# Designing a minibinder against a bacterial DUF1311 protein

The target was a bacterial DUF1311 domain-containing protein.

Target sequence: MVSDSCAEYTKADAELNDVYAQVLREYSADKQFIIKLRQAQRAWLAFTAAHLSALYPDPNPMTYGSVNRTCRCLVMADLTRERTTQLRQWLKGAEEGDVCAGSIKRRA

Starting minibinder: NLTEEEKEQTRAVNAIIKALLLEQIPEFEKLIKNSGGEDRALYKRIYKKLRKALAEVEEEEKQ

Backbone model:
């Protein structure tokens, strides 16, 4: 039951790592982008840790009740899935004429 | 190849990231110490990711 919720985070994390690795491989020739993407990913990780701490600042599990670890894992899963969606944009590519594409490659 | 200005900017951003990681790592050490079971397992997973990111930043500083 509780392990099922944290399994959602484990699955989301594995998907993120897979998509992130694909972006790094596909864009490896764009060295400036790769440096900046790695920095963005580390900043994102720091943000998620701080966000979770702000949501549940008391480390005592009794403070939030017995189901709270389900909530913490779901929060991490949701944040992780949102990041994966952002990273998938580099794999999907941009439509011709998209003036907001930046470093995203054109759609094949 | 990065220009000298781009290298300086990379170091400045890494310094900010390092400071954030160093602020959070002791918080998760405390969470691990004060928790057990599935809570501790979650905090340990996040802690390992924070430590890995810190190690990566520190390795980049040497270059």
């Amino acid at each position: 039951m509780v392990s099922d919720s944290c399994a959602e985070y484990t699955k989301a994390d594995a998907e993120l790592n897979d998509v992130y690795a694909q972006v790094l491989r596909e864009y490896s020739a764009d060295k400036q982008f790769i440096i900046k993407l790695r920095q963005a990913q580390r900043a994102w990780l720091a943000f998620t840790a701080a966000h979770l701490s702000a949501l549940y600042p008391d480390p005592n599990p009794m403070t939030y009740g017995s189901v709270n670890r389900t909530c913490r894992c779901l929060v991490m899963a949701d944040l992780t899935r949102e990041r994966t969606t952002q990273l998938r944009q580099w794999l999907k590519g941009a439509e011709e004429g998209d003036v907001c594409a930046g470093s995203i490659k054109r759609r094949a | 190849n990065l220009t000298e200005e781009e290298k300086e900017q990379t170091r400045a951003v890494n310094a900010i990231i390092k400071a954030l990681l160093l602020e959070q790592i002791p918080e998760f050490e405390k969470l691990i110490k004060n928790s057990g079971g599935e809570d501790r397992a979650l905090y340990k997973r996040i802690y390992k990711k924070l430590r890995k990111a810190l190690a990566e930043v520190e390795e980049e500083e040497k270059q």

All structures here were computer models, and every binding outcome was predicted from them rather than measured.

## The Tyr9 patch and the binder's N-terminus

The first step, Leu42Phe, changed a second-helix binder residue that lay against the target's Tyr9, Arg72 and Cys73. Predicted affinity was essentially unchanged, so the starting design remained the parent sequence, the best so far and the base for each new change. The ring also reached target Leu52 and Met76, to no evident benefit.

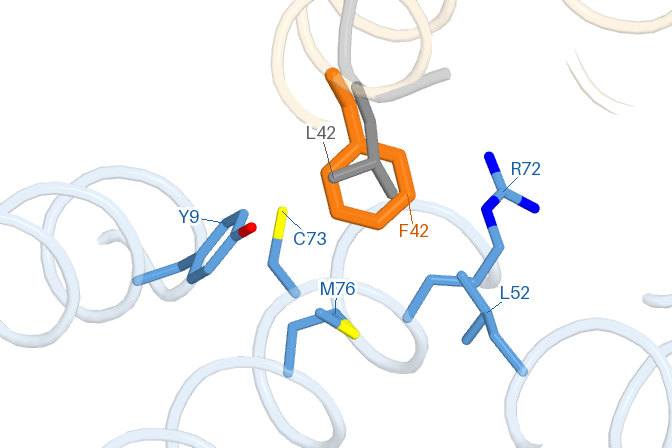
Leu42Phe near target Tyr9, Leu52, Arg72, Cys73 and Met76, with the old side chain gray, the new one orange and target residues blue. In every panel, a dashed line is a polar contact in that particular model; the text counts only contacts that most of the models share.

Leu2Ile altered the binder's N-terminal loop, where leucine touched target Ile35. Predicted binding held steady, and the change was dropped. Isoleucine found no lasting partner, suggesting that this contact mattered little.

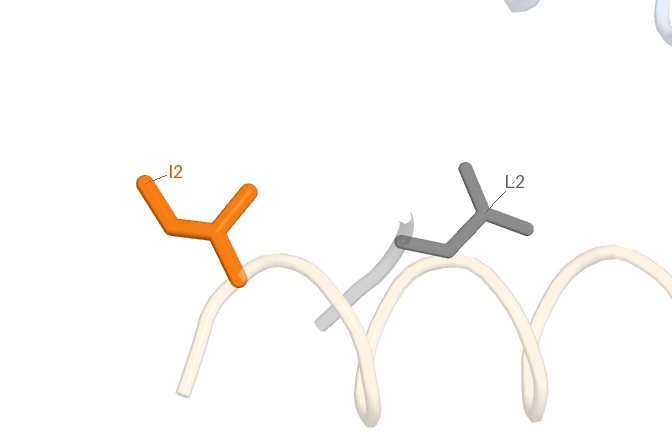
Leu2Ile, with the old binder overlaid on the new pose and no target residue close enough to draw.

Leu42Ala shortened the side chain facing target Tyr9, Arg72 and Cys73. Again, predicted affinity stayed level and the parent sequence stood. Alanine touched only target Cys6, so leucine's packing appeared dispensable, although new contacts elsewhere may have compensated.

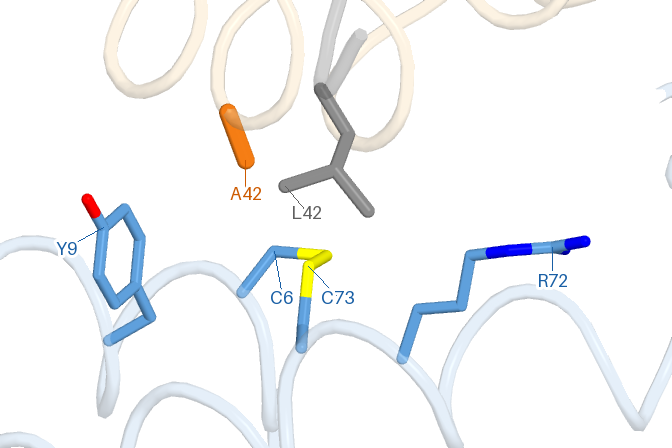
Leu42Ala beside target Cys6, Tyr9, Arg72 and Cys73.

Ile46Lys replaced a second-helix residue resting on target Met76. Predicted affinity was far lower, and the change was rejected. Lysine still met Met76 and hydrogen-bonded to target Thr48, but binder Leu42 and Tyr43 lost contacts with target Arg72. Burying a charge in largely nonpolar surroundings probably cost more than the hydrogen bond repaid.

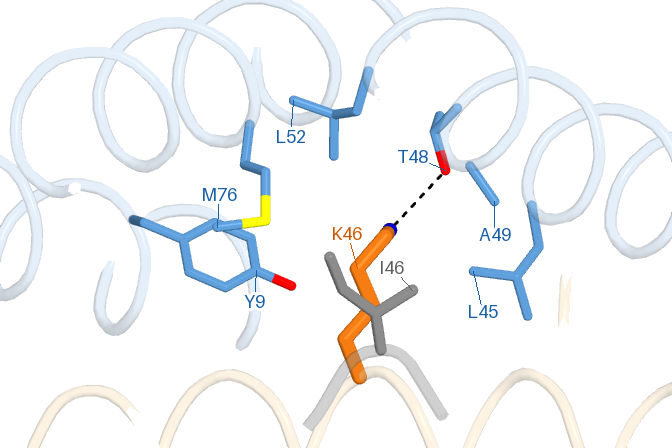
Ile46Lys among target Tyr9, Leu45, Thr48, Ala49, Leu52 and Met76.

On the same helix, Arg45Phe exchanged an arginine that touched target Tyr9 and Thr10 and hydrogen-bonded to the latter. This was predicted to improve binding, giving a new parent sequence. Phenylalanine gave up the hydrogen bond and lay against target Tyr9 and Asp13. A rigid ring may have covered the tyrosine better than a flexible, charged chain.

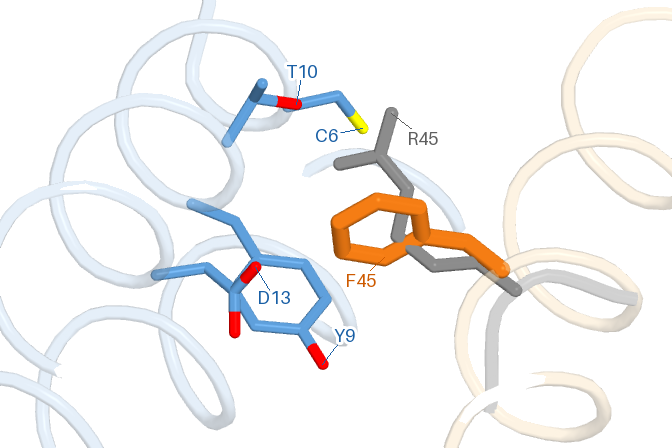
Arg45Phe next to target Cys6, Tyr9, Thr10 and Asp13.

Leu42Trp put the largest side chain where leucine met target Tyr9, Arg72 and Cys73. Predicted affinity barely moved, and leucine stayed. Tryptophan added target Arg69 and Met76 to those partners, but as with phenylalanine, more contact brought no advantage.

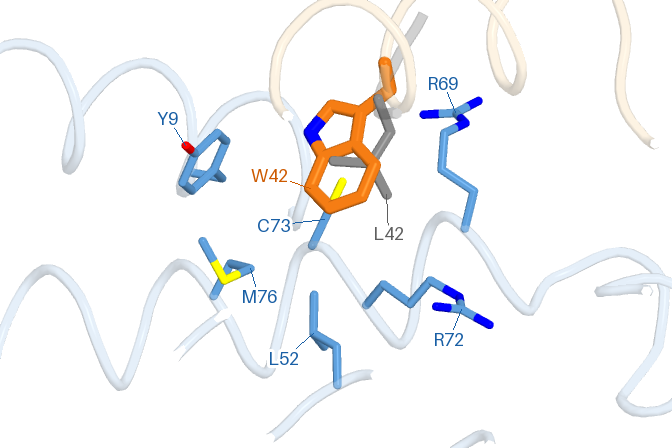
Leu42Trp with target Tyr9, Leu52, Arg69, Arg72, Cys73 and Met76.

## Along the binder's first helix

Thr10Arg changed a binder residue whose backbone hydrogen-bonded to target Gln39. It made no real difference to predicted binding and was set aside. Arginine touched target Ile35 and preserved the bond, which did not require threonine's side chain.

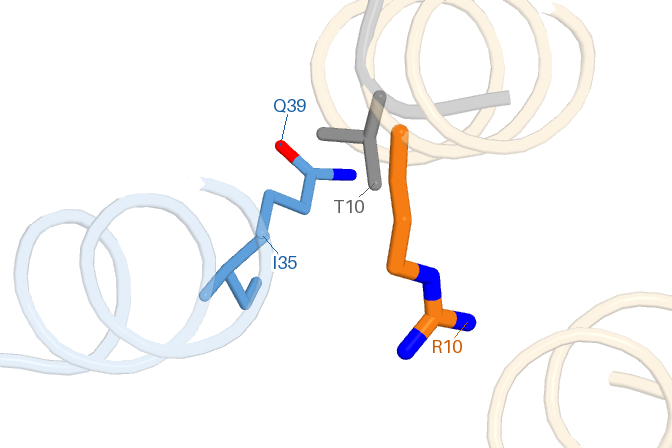
Thr10Arg near target Ile35 and Gln39.

Phe28Trp enlarged a binder ring that sat on target Ala49. Predicted affinity was higher, and the change joined Phe45 in the parent sequence. Tryptophan reached target Leu52 as well, while binder Lys30 gained contact with target Pro59, and Leu31 with Pro61 and Arg72. The broader ring probably filled this nonpolar patch more fully and helped seat its neighbors.

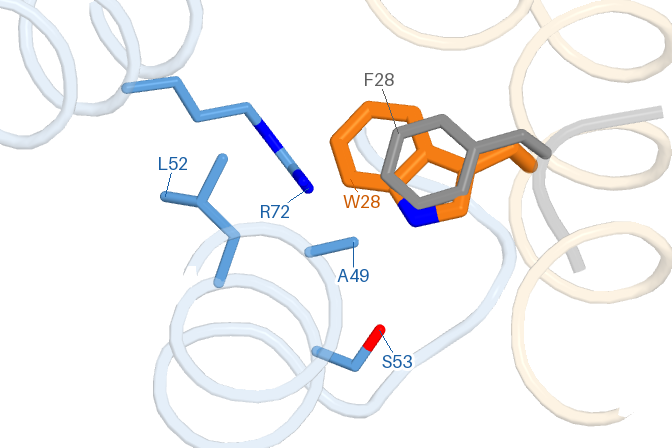
Phe28Trp beside target Ala49, Leu52, Ser53 and Arg72.

The next step combined Ile17Thr and Leu42Ile. Binder Ile17 had packed against target Gln39 and Arg42, and Leu42 now touched target Tyr9, Arg69, Arg72 and Cys73. The pair was predicted to impair binding and was discarded. Thr17 lost Gln39, Ile42 lost Arg72, and binder Asn14 switched its hydrogen bond from Gln39 to Arg42. Position 42's earlier tolerance cast suspicion on the smaller, more polar Thr17, but neither change was tested alone.

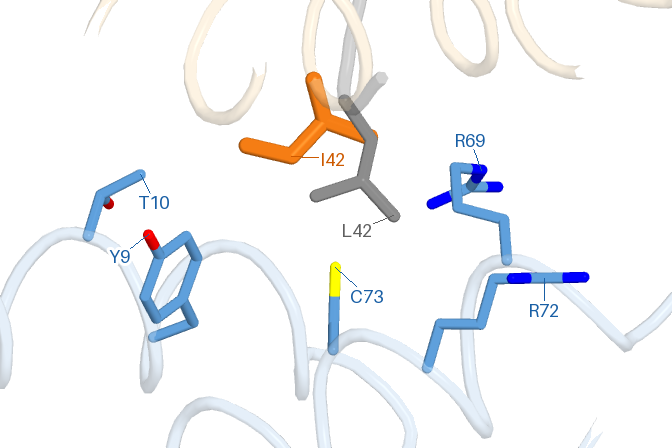
Leu42Ile near target Tyr9, Thr10, Arg69, Arg72 and Cys73.

Val13Thr added polarity to a binder position resting against target Gln39. Predicted affinity was about the same, so valine remained. Threonine kept the contact, probably because the two side chains have nearly the same shape.

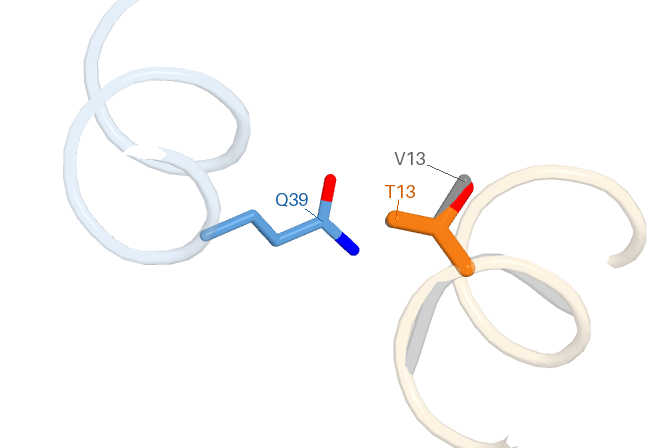
Val13Thr next to target Gln39.

## Around the target's proline-rich loop

Glu27Pro replaced a first-helix binder residue that only grazed target Ser53. The prediction showed no meaningful shift, and the parent sequence stood. Proline made equally little contact. Its tolerance within a helix was not explained by the contacts.

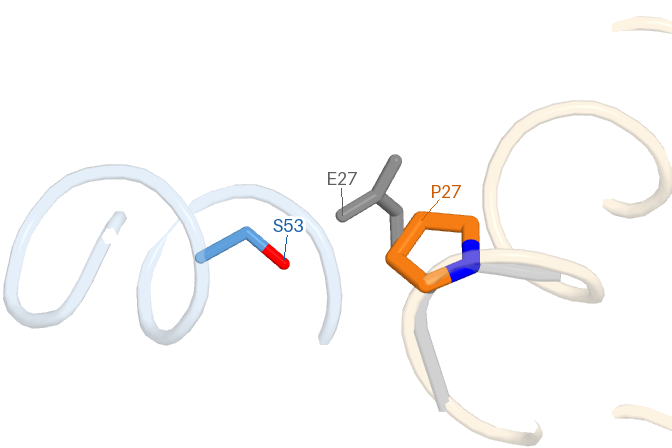
Glu27Pro near target Ser53.

Glu27Phe and Tyr43Phe came together, altering that same glutamate and a second-helix tyrosine lying against target Pro61 and Arg72. Predicted affinity was higher, and both entered the parent sequence. Phe27 spread across target Ser53, Pro57, Asp58 and Pro59, while Phe43 kept the tyrosine's partners. Binder Gln24 also gained a hydrogen bond to the backbone of target Ala50. Aromatic rings pack well on prolines, making Phe27 a plausible cause, but the step did not separate the two changes.

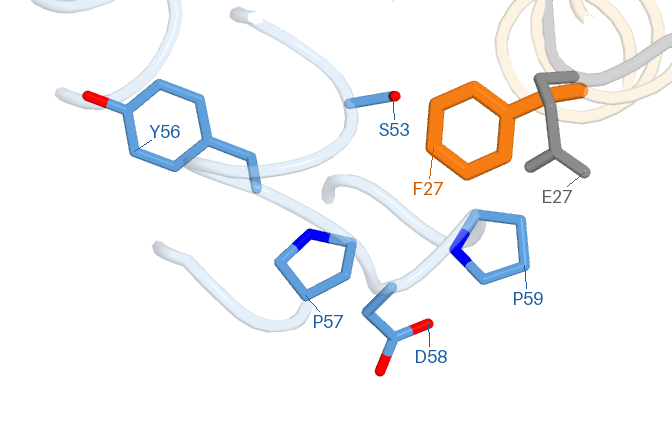
Glu27Phe alongside target Ser53, Tyr56, Pro57, Asp58 and Pro59.

## Arg42, Gln39 and neighboring sites

Near the binder's C-terminus, Glu60Arg reversed the charge of a residue salt-bridged to target Arg42. Predicted affinity was lower, and glutamate was retained. The new arginine had no stable target contact, plausibly because the two positive charges repelled each other.

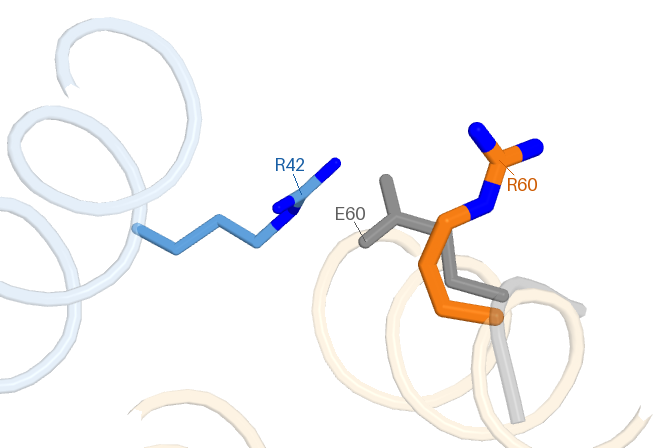
Glu60Arg and target Arg42.

Val13Ile slightly enlarged the binder side chain touching target Gln39. With predicted binding unaffected, it was not carried forward. Isoleucine made the same contact, so the extra carbon apparently found nothing useful to fill.

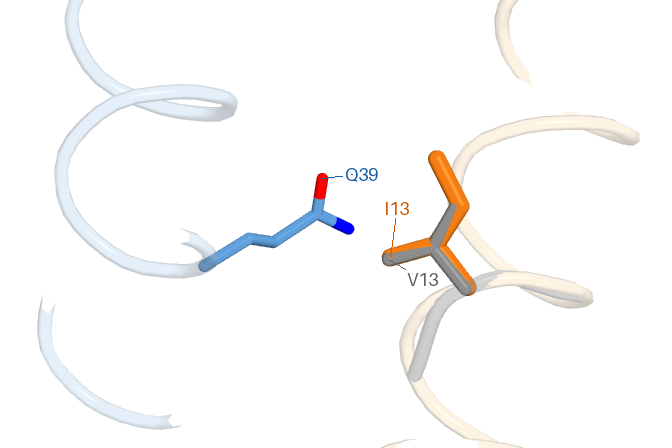
Val13Ile beside target Gln39.

Leu31His was paired with Glu60Gln. Binder Leu31 had rested on target Pro59 and Pro61, and Glu60 had formed the salt bridge to target Arg42. Together they were predicted to impair binding severely, and both were rejected. His31 still touched the prolines and Gln60 hydrogen-bonded to Arg42, but binder Phe27 lost target Asp58 and Pro59, and binder Asn34 lost target Asn60. A more polar residue at 31 may have unsettled the loop packing, though neither change was isolated.

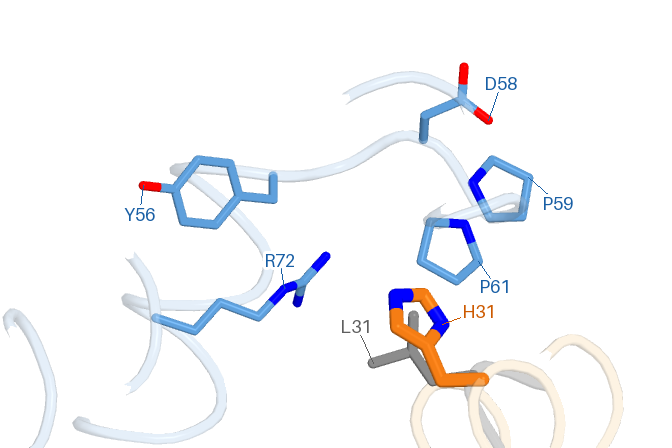
Leu31His among target Tyr56, Asp58, Pro59, Pro61 and Arg72.

Asn14Met replaced a first-helix amide that hydrogen-bonded to target Gln39. Predicted affinity came out lower, so asparagine stayed. Methionine hardly touched Gln39, and the backbone bond from binder Thr10 vanished too. Asparagine had probably held the glutamine in place for both bonds.

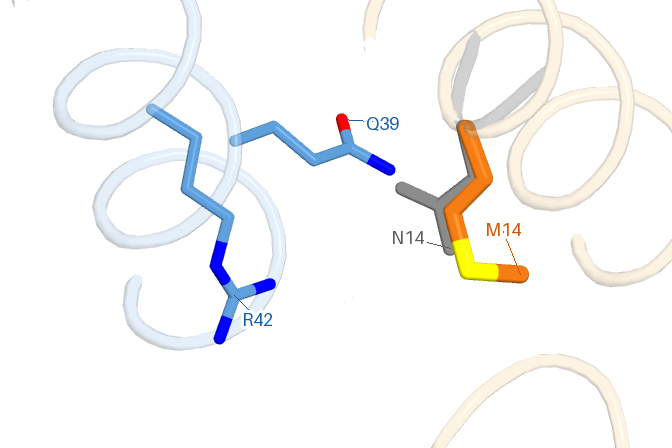
Asn14Met near target Gln39 and Arg42.

Glu60Met put an uncharged side chain in place of the binder's salt bridge to target Arg42. Predicted affinity was comparable, and the parent sequence was kept. Methionine merely brushed Arg42, so the bridge seemed expendable, perhaps because binder Glu56 also paired with that arginine. This pointed to repulsion as the trouble with Arg60, and to His31 as the likelier problem in the Leu31His and Glu60Gln pair.

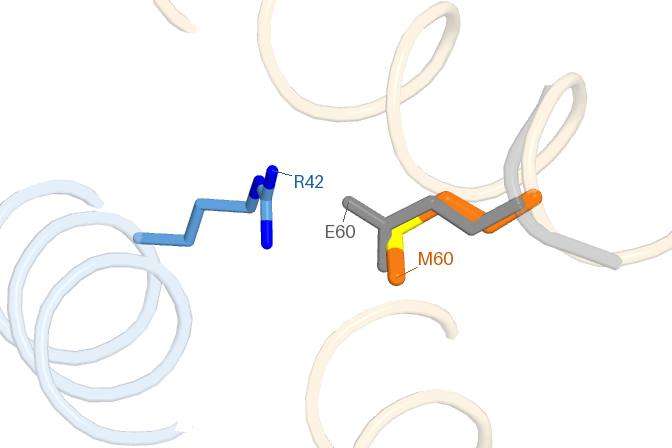
Glu60Met and target Arg42.

Gln24Asn shortened a first-helix side chain that packed against target Ala49 and Ala50 and hydrogen-bonded to Ser53 and the Ala50 backbone. The change was predicted to impair binding and was dropped. Only the backbone bond survived, suggesting that glutamine's extra carbon was needed to span the site.

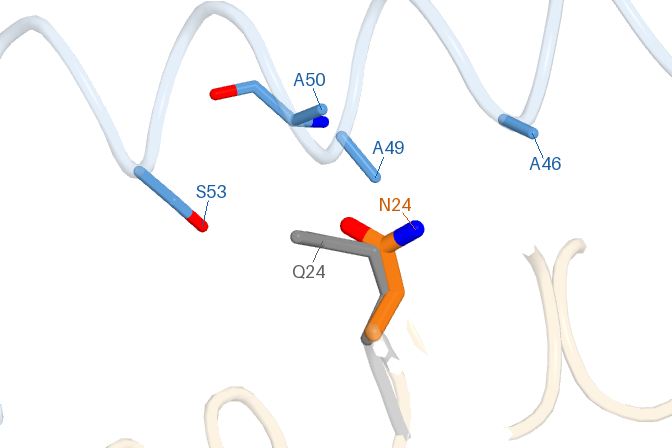
Gln24Asn beside target Ala46, Ala49, Ala50 and Ser53.

Asn14Thr placed a hydroxyl where the binder's amide bonded to target Gln39. Predicted affinity was lower, and asparagine was retained. Like methionine, threonine scarcely reached Gln39, and binder Thr10 lost its backbone bond. Polarity alone was apparently no substitute for the amide's reach and geometry.

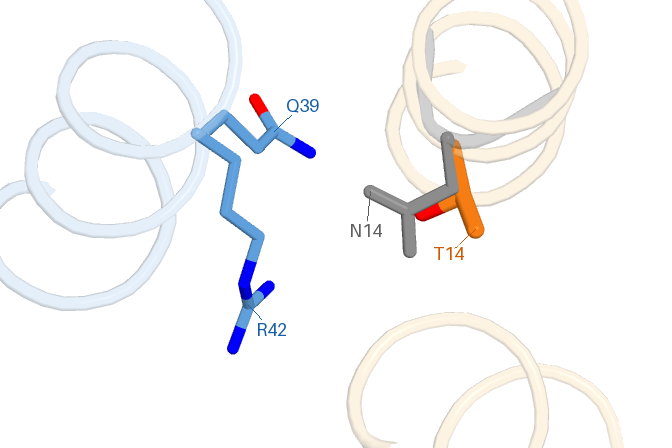
Asn14Thr near target Gln39 and Arg42.

## The resulting complex

The best design carried Glu27Phe, Phe28Trp, Tyr43Phe and Arg45Phe. Its predicted affinity was far higher than the starting design's, and its interface was modeled with confidence.

Final minibinder: NLTEEEKEQTRAVNAIIKALLLEQIPFWEKLIKNSGGEDRALFKFIYKKLRKALAEVEEEEKQ

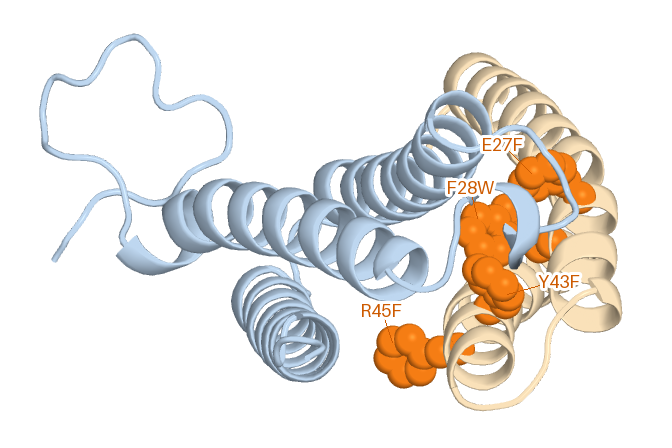
The whole final complex, with the target pale blue, the binder pale orange and the side chains that differ from the start as orange spheres.

## What this target wants from a binder

The predictions favored aromatic side chains at specific sites: binder Phe45 against target Tyr9, and binder Trp28 over target Ala49 and Leu52. They also favored Phe27 on the target's Pro57–Pro59 stretch and Phe43 by Pro61 and Arg72, though only as a pair.

Among polar contacts, the models preferred amides of a particular length, with binder Asn14 meeting target Gln39 and binder Gln24 spanning target Ala50 and Ser53. They supported keeping binder Ile46 nonpolar and, less certainly, Ile17 and Leu31 as well.

Binder positions 2, 10 and 13 tolerated the changes tried, and position 42 accepted both alanine and tryptophan without predicted gain or loss. Position 60 could be acidic or uncharged. The predictions argued against a positive charge there beside target Arg42, against replacing the two amides, and especially against lysine at binder position 46.